Client: The residue that stands out at this site is a lysine on the target, a DUF2272 domain-containing protein from Pseudomonadota. Much of the nanobody's third binding loop, CDR3, gathers around it. These are the two chains, each numbered sequentially from its first residue.
Target: MRQAGAEDRFSYSASHATYISKSIRDRNQGNAKALYWGYRLNERKPQVGDLVCWDRDPDKVVDYDHQHLGNYSSHTDLVVSVGTDQIEVIGGNVGNSVTRRPLALSAEGYLTAGTQGGETLFAIMGCRI
Starting nanobody: QVQLVESGGGVVQAGGSLRLSCAASGSNISGLDFAWYRQAPGNVRRLVAAILPRNDETNYEDSVRGRFTISRDNAENTVSLQMNSLKPEDTAIYYCNVFSVGSLDDDEDDSWGQGTQVTVSS

This is the structural model for those sequences.
Amino acid sequence: MRQAGAEDRFSYSASHATYISKSIRDRNQGNAKALYWGYRLNERKPQVGDLVCWDRDPDKVVDYDHQHLGNYSSHTDLVVSVGTDQIEVIGGNVGNSVTRRPLALSAEGYLTAGTQGGETLFAIMGCRI
Amino acid sequence: QVQLVESGGGVVQAGGSLRLSCAASGSNISGLDFAWYRQAPGNVRRLVAAILPRNDETNYEDSVRGRFTISRDNAENTVSLQMNSLKPEDTAIYYCNVFSVGSLDDDEDDSWGQGTQVTVSS
């Protein structure tokens, strides 16, 4: 997901859905070498380097268990800081600018499902490096 | 080159506990990815648990979550697997493994122990 000569900073291309699905499959199959394992929101406290996964599809509800059932619009944001009450993430598909935004954490340190700007948070890809 | 030696296997009644240990030599383990795998008769080797250098993050196969605990002791250069509430389906040869997150399925860079037998009687 690092830069590889493409103009998108975090490789937030149309392949996001493929990467999200692979991370969930790798976790379920116990692929120890995978760069990411996909988690439900209540299964992982976010860490710097993780990707938070958003459903952007206006016509379909995409969640952790149904993200593999066809084409859907999604994107990921990179976790860049973790505090007590919130994390900060930066998004990809915003042209040449980096947009930093806060996301609230529960008292237990988890992200919760919620809709923001027409997008719904459904998963965390846990960085394993 | 890291050399790995497992110990702690044996025969135990269902509901019992065992602690496996993996002693590493030839290199410091503090920056390495470690895993326990197991292989039951007639089956492929499958991941049981992993411990990663980043904050000692742990990962578990779903069937062992809550019952098994992987841990690392950098001072003793060992990795351990505490196995509680053992079931007959946990019977297998258990292998300690050093690997690299992000590597291909080529095992030539991986290090494996010889394995230790765990047998859980009903």
Which lysine is it, and what else holds the two together?

Consultant: It is the target's K33. In the modelled complex, the nanobody's D110 forms a salt bridge with it, F99 packs against it and the neighbouring A32, S103 hydrogen-bonds to it, and the backbones of G102 and L104 do the same. Nearby, V101 lies on the target's L35, R128 and I129. From CDR2, E57 pairs with the target's R44, R54 hydrogen-bonds to the backbone of V48 and I129, and N59 reaches W37, Y39 and R128. Treat every structure and every effect on binding here as a model's plausible guess; none of it is measured.

Client: The starting design is the first incumbent. True or false: F34L with L104D strengthens binding to the target.

Consultant: False; predicted binding gets far weaker, and the incumbent stays. F34, in CDR1, has no steady contact with the target, while L104 offers K33 a hydrogen bond from its backbone. The mutant has no reliable modelled pose, so its new contacts can't be read. An acidic D104 near a positive K33 sounds attractive on charge, so the contacts don't explain the loss, and the two mutations can't be separated.

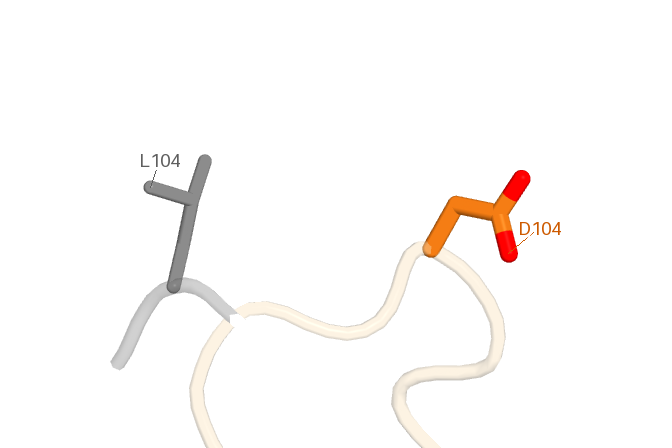
L104D on the nanobody, old side chain gray and new one orange, laid onto the earlier pose, with no target residue close enough to be drawn. In every panel, a dashed line is a polar contact in that particular model; the description keeps to bonds found in a majority of the models.

Client: Does R54K with S100K favour binding or disfavour it?

Consultant: It favours it, by prediction, and the mutant becomes the incumbent, carrying K54 and K100 forward. R54's side chain bonds to the backbone of the target's V48 and I129; K54's bonds to the backbone of C127 instead, with the like-charged R44 close by. Position 100 only grazes K33 before and after. The contacts don't account for the gain, since K54 has fewer hydrogen bonds than R54 and both new lysines sit near positive target residues.

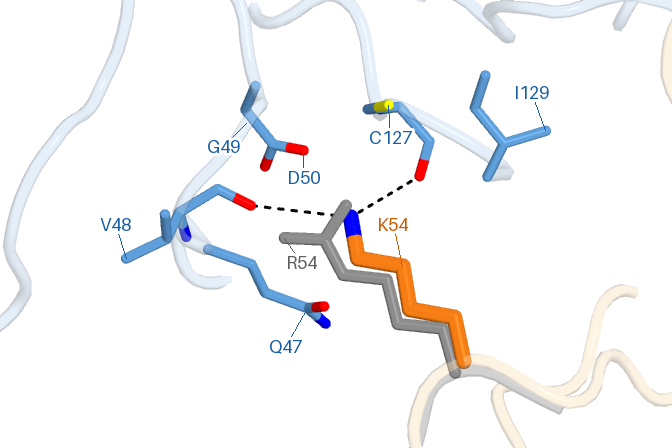
R54K on the nanobody, with the target's V48, D50, C127 and I129 among the residues drawn.

Client: On that incumbent, does F99Q with S103Y leave binding intact?

Consultant: No, it is predicted to impair binding severely, so the incumbent stays. F99 packs on the target's A32 and K33, and S103 hydrogen-bonds to K33. In the mutant neither residue has a dependable placement. One likely reason is that Q99 is polar and lacks the broad, greasy ring that F99 lays on A32, though Y103, much bulkier than serine, may share the blame.

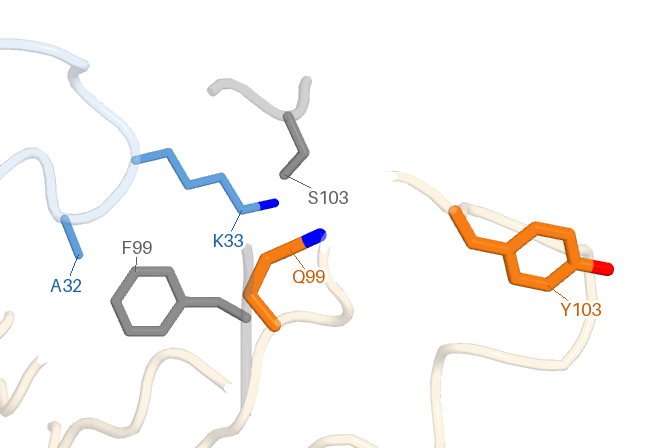
F99Q and S103Y laid onto the earlier pose, beside the target's A32 and K33.

Client: True or false: K54V with G102E strengthens binding to the target.

Consultant: False; binding is expected to be far weaker, and the incumbent keeps K54 and G102. K54's side chain hydrogen-bonds to the backbone of the target's C127, and G102 pairs backbone to backbone with K33. The model can't settle the mutant against the target. Valine's side chain cannot hydrogen-bond, which probably costs the C127 contact. E102 has the opposite charge to K33, but that evidently doesn't rescue the pair.

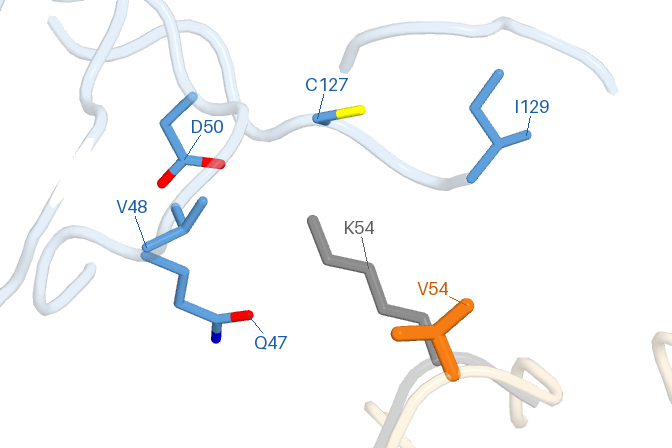
K54V laid onto the earlier pose, near the target's V48, D50, C127 and I129.

Client: Does F99L with D105Y favour binding or disfavour it?

Consultant: It disfavours it strongly, according to the model, and the incumbent is unchanged. F99 covers the target's A32 and K33, while D105 just brushes K33. Neither replacement can be placed with confidence. L99 stays greasy but is smaller and has no ring, so it may cover less of the target. Y105 also removes a negative charge near K33, so the loss can't be pinned on position 99 alone.

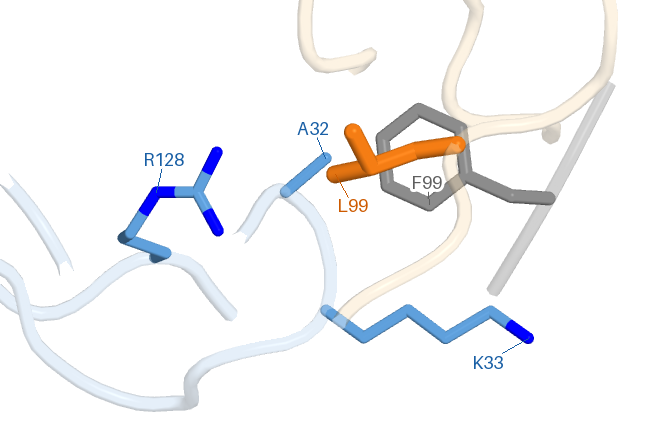
F99L laid onto the earlier pose, with the target's A32, K33 and R128.

Client: Does A50D with G102Y leave binding intact?

Consultant: No, it impairs predicted binding badly, and the incumbent stands. A50, in CDR2, makes only slight contact with the target's R128, and G102 shares its backbone hydrogen bond with K33. The mutant loses any trustworthy pose. D50 would bring a negative charge towards R128, which sounds helpful. The likelier trouble is Y102, a large side chain where glycine has none, but that is an inference.

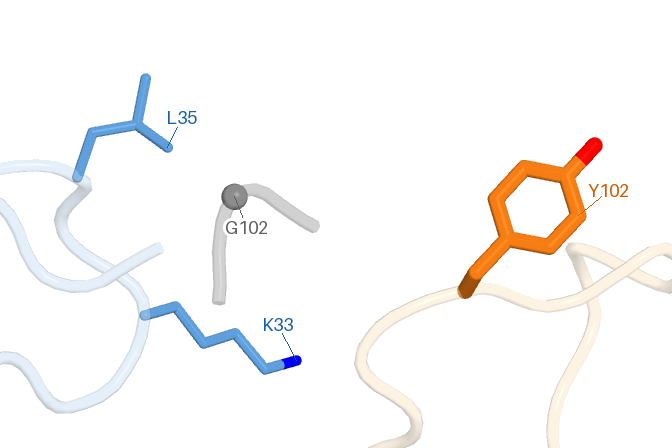
G102Y laid onto the earlier pose, near the target's K33 and L35.

Client: True or false: F99Y with S103Q strengthens binding to the target.

Consultant: False; it is predicted to weaken binding greatly, so the incumbent remains. The contacts at stake are F99 on the target's A32 and K33, and S103's hydrogen bond to K33. With no stable modelled pose, neither can be confirmed in the mutant. Y99 keeps the ring but adds a polar hydroxyl, which may suit the packing on A32 poorly. Q103 can still hydrogen-bond but is larger than serine, so either mutation could matter.

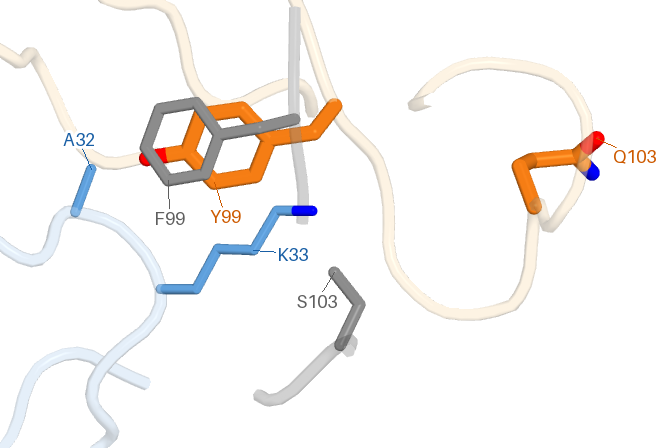
F99Y and S103Q laid onto the earlier pose, beside the target's A32 and K33.

Client: Does N59Y with L104Y favour binding or disfavour it?

Consultant: It disfavours it, with a large predicted loss, and the incumbent holds. N59, in CDR2, packs on the target's W37 and hydrogen-bonds to Y39 and R128; L104 gives K33 its backbone bond. The mutant's interface isn't resolved with any confidence. Y59 is much bigger than asparagine and may not fit among those three target residues, but Y104 changes at the same time.

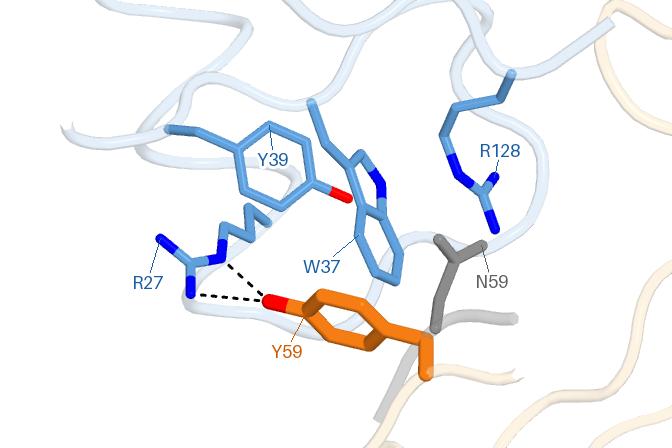
N59Y on the nanobody, with the target's R27, W37, Y39 and R128.

Client: Does V101P with L104R leave binding intact?

Consultant: No, the model expects a severe loss, and the incumbent keeps V101 and L104. V101 packs on the target's L35, R128 and I129, while L104 holds K33 through its backbone. The mutant's position on the target is uncertain. P101 is still greasy, but proline is rigid and may reshape the loop. R104 brings a positive charge towards K33, yet the negative D104 also sits in a losing mutant, so charge alone doesn't explain position 104.

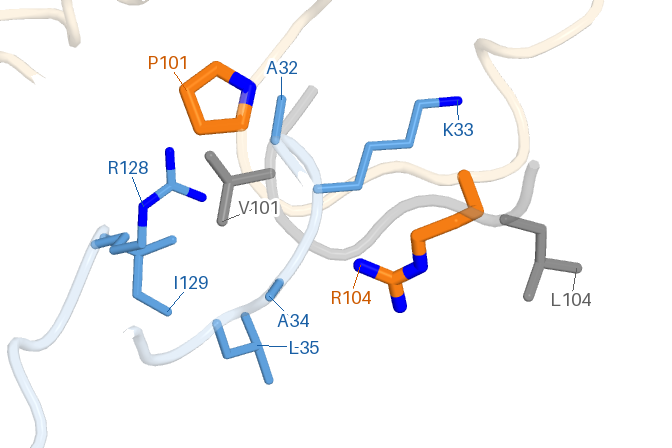
V101P and L104R laid onto the earlier pose, near the target's K33, L35, R128 and I129.

Client: True or false: G102N with S103A strengthens binding to the target.

Consultant: False; predicted binding becomes far weaker, and the incumbent stays. Both residues hydrogen-bond to the target's K33, G102 through its backbone. Afterwards there is no firm pose in which to look for either bond. A103 is small like serine, but its side chain can't hydrogen-bond, a plausible cost beside K33. N102 adds a side chain to glycine's spot, so the blame stays shared.

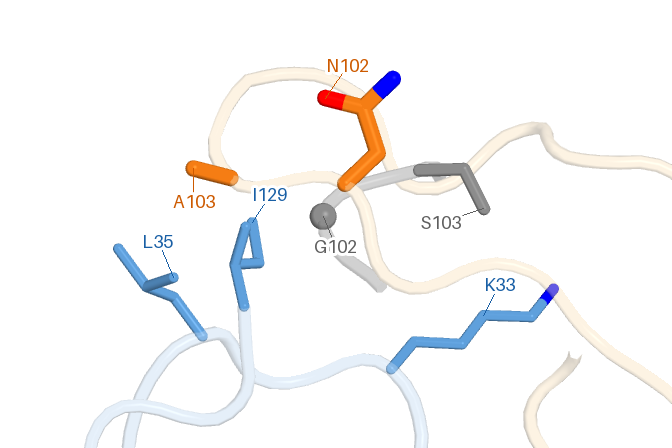
G102N and S103A on the nanobody, near the target's K33, L35 and I129.

Client: Does E57D with K100R favour binding or disfavour it?

Consultant: It disfavours it heavily, by prediction, and the incumbent is kept. E57 forms a salt bridge with the target's R44; K100 hardly meets K33. The model finds no convincing arrangement for the mutant. D57 has the same charge as glutamate on a shorter side chain, so it may fall short of R44. R100 keeps its positive charge, but this mutant alone can't clear it.

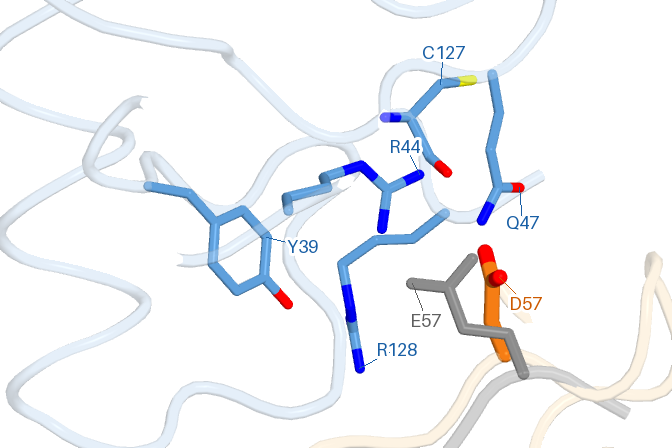
E57D laid onto the earlier pose, with the target's Y39, R44, Q47 and R128.

Client: Does P53K with L104P leave binding intact?

Consultant: Yes, and it is predicted to improve it; the mutant becomes the incumbent, adding K53 and P104 to K54 and K100. Position 53 has no steady target contact before or after. P104 keeps the backbone hydrogen bond to the target's K33, a bond that doesn't rely on leucine's side chain. Next to the new K53, K54 now also packs on the target's I129. That may contribute, but neither mutation can be given the credit.

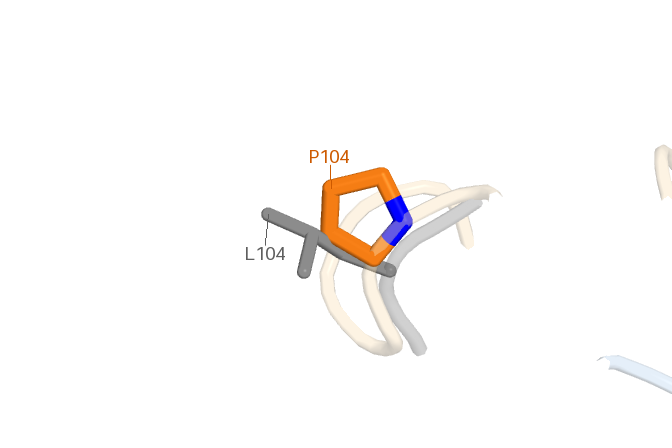
L104P on the nanobody, with no target residue close enough to be drawn.

Client: On this new incumbent, true or false: G102T with D110G strengthens binding to the target.

Consultant: False; binding is modelled as far weaker, and the incumbent stays. D110 makes a salt bridge with the target's K33, and G102 a backbone hydrogen bond with it. The mutant has no well-defined pose. G110 carries no charge, so it can't form that salt bridge, which is probably costly. T102 also puts a side chain where there was none.

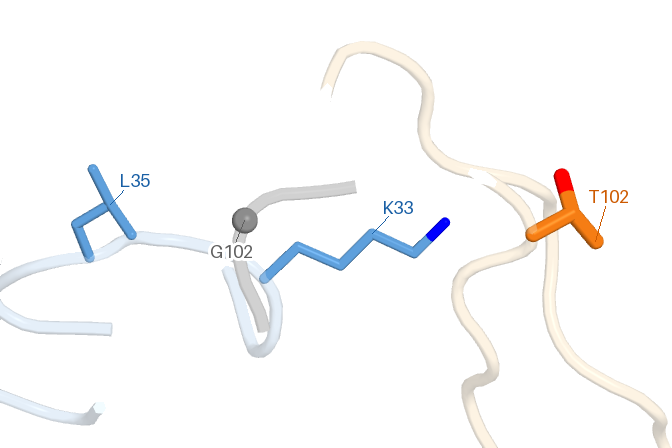
G102T laid onto the earlier pose, near the target's K33 and L35.

Client: Does E57W with F99G favour binding or disfavour it?

Consultant: It disfavours it, and the predicted loss is large; the incumbent doesn't change. E57 pairs with the target's R44, and F99 packs on A32 and K33. Neither contact can be traced in the mutant, whose placement is unclear. W57 has no negative charge for R44, and G99 has no side chain to pack, so both mutations plausibly hurt.

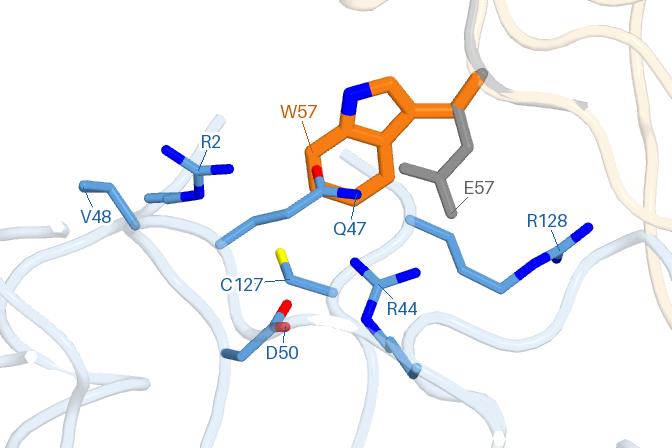
E57W laid onto the earlier pose, with the target's R44, V48, D50 and R128 among the residues drawn.

Client: Does G31S with K100R leave binding intact?

Consultant: Yes, essentially untouched, by prediction, so the incumbent stays as it is. Position 31, in CDR1, has no steady target contact with either residue, and position 100 skims the target's K33 either way. Both swaps are mild, and K100R preserves the charge. Since R100 is tolerated here, E57D looks the likelier cause of the earlier loss beside K100R, although the incumbent has changed in between.

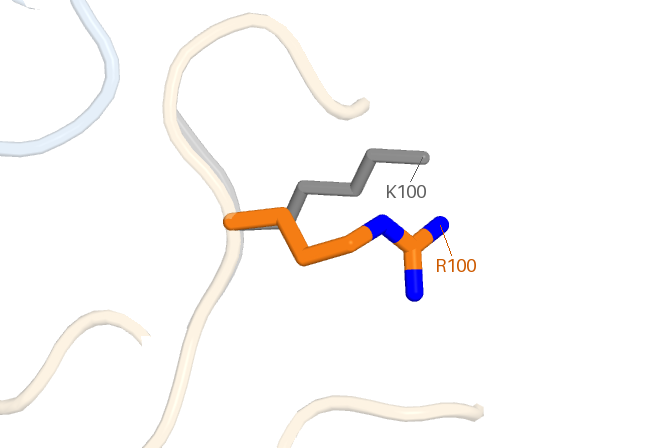
K100R on the nanobody, with no target residue close enough to be drawn.

Client: True or false: F99A with E108S strengthens binding to the target.

Consultant: False; predicted binding drops sharply, and the incumbent stays. F99 packs on the target's A32 and K33, whereas E108 has no steady contact. The mutant can't be positioned reliably. A99 is greasy but far too small to cover what phenylalanine covers, which is the likelier reason. E108S still removes a negative charge from CDR3, so some doubt remains.

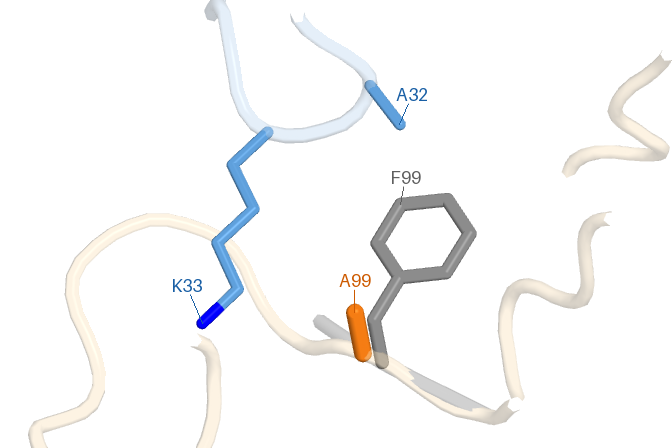
F99A laid onto the earlier pose, beside the target's A32 and K33.

Client: So which design is best overall?

Consultant: The incumbent with P53K, R54K, S100K and L104P, predicted to bind far better than the start. Its modelled interface is only moderately confident.
Final nanobody: QVQLVESGGGVVQAGGSLRLSCAASGSNISGLDFAWYRQAPGNVRRLVAAILKKNDETNYEDSVRGRFTISRDNAENTVSLQMNSLKPEDTAIYYCNVFKVGSPDDDEDDSWGQGTQVTVSS

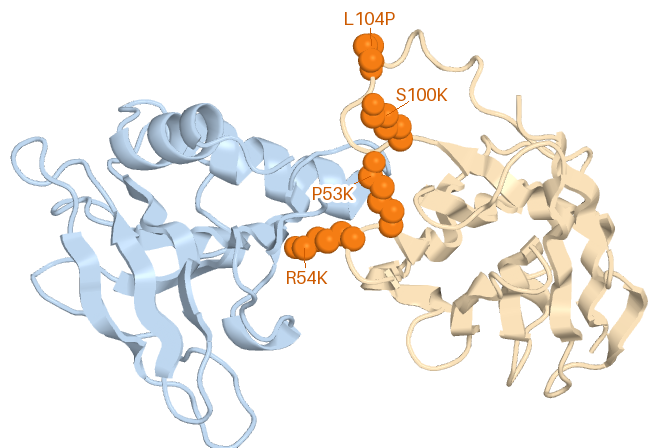
The whole final complex, target pale blue and nanobody pale orange, with the side chains that differ from the start as orange spheres.

Client: What does this target want from a binder?

Consultant: The predictions favour a CDR3 built around the target's K33. Position 99 wants a large, wholly greasy ring: Q, L, Y, G and A all appear in losing mutants, though always with a partner mutation. Position 102 seems to want glycine, since E, Y, N and T all fare badly there, again in pairs. Position 103 favours a small residue that can hydrogen-bond, and 110 a negative charge. V101 supplies greasy contact with L35, R128 and I129, and its one replacement, proline, is in a losing pair. At 104, proline is accepted while D, Y and R sit in losing mutants, for reasons the contacts don't show.

In CDR2, position 57 favours a negative charge with glutamate's reach, to meet the target's R44. Position 54 suits a long side chain that can hydrogen-bond to the target's backbone, with lysine in the best design. N59 is best left compact and polar. L47 and L52 also pack on the target but are never varied, so their importance is untested. Things to avoid are shrinking or adding polarity at 99, adding side chains at 102, and giving up the charges that face K33 and R44.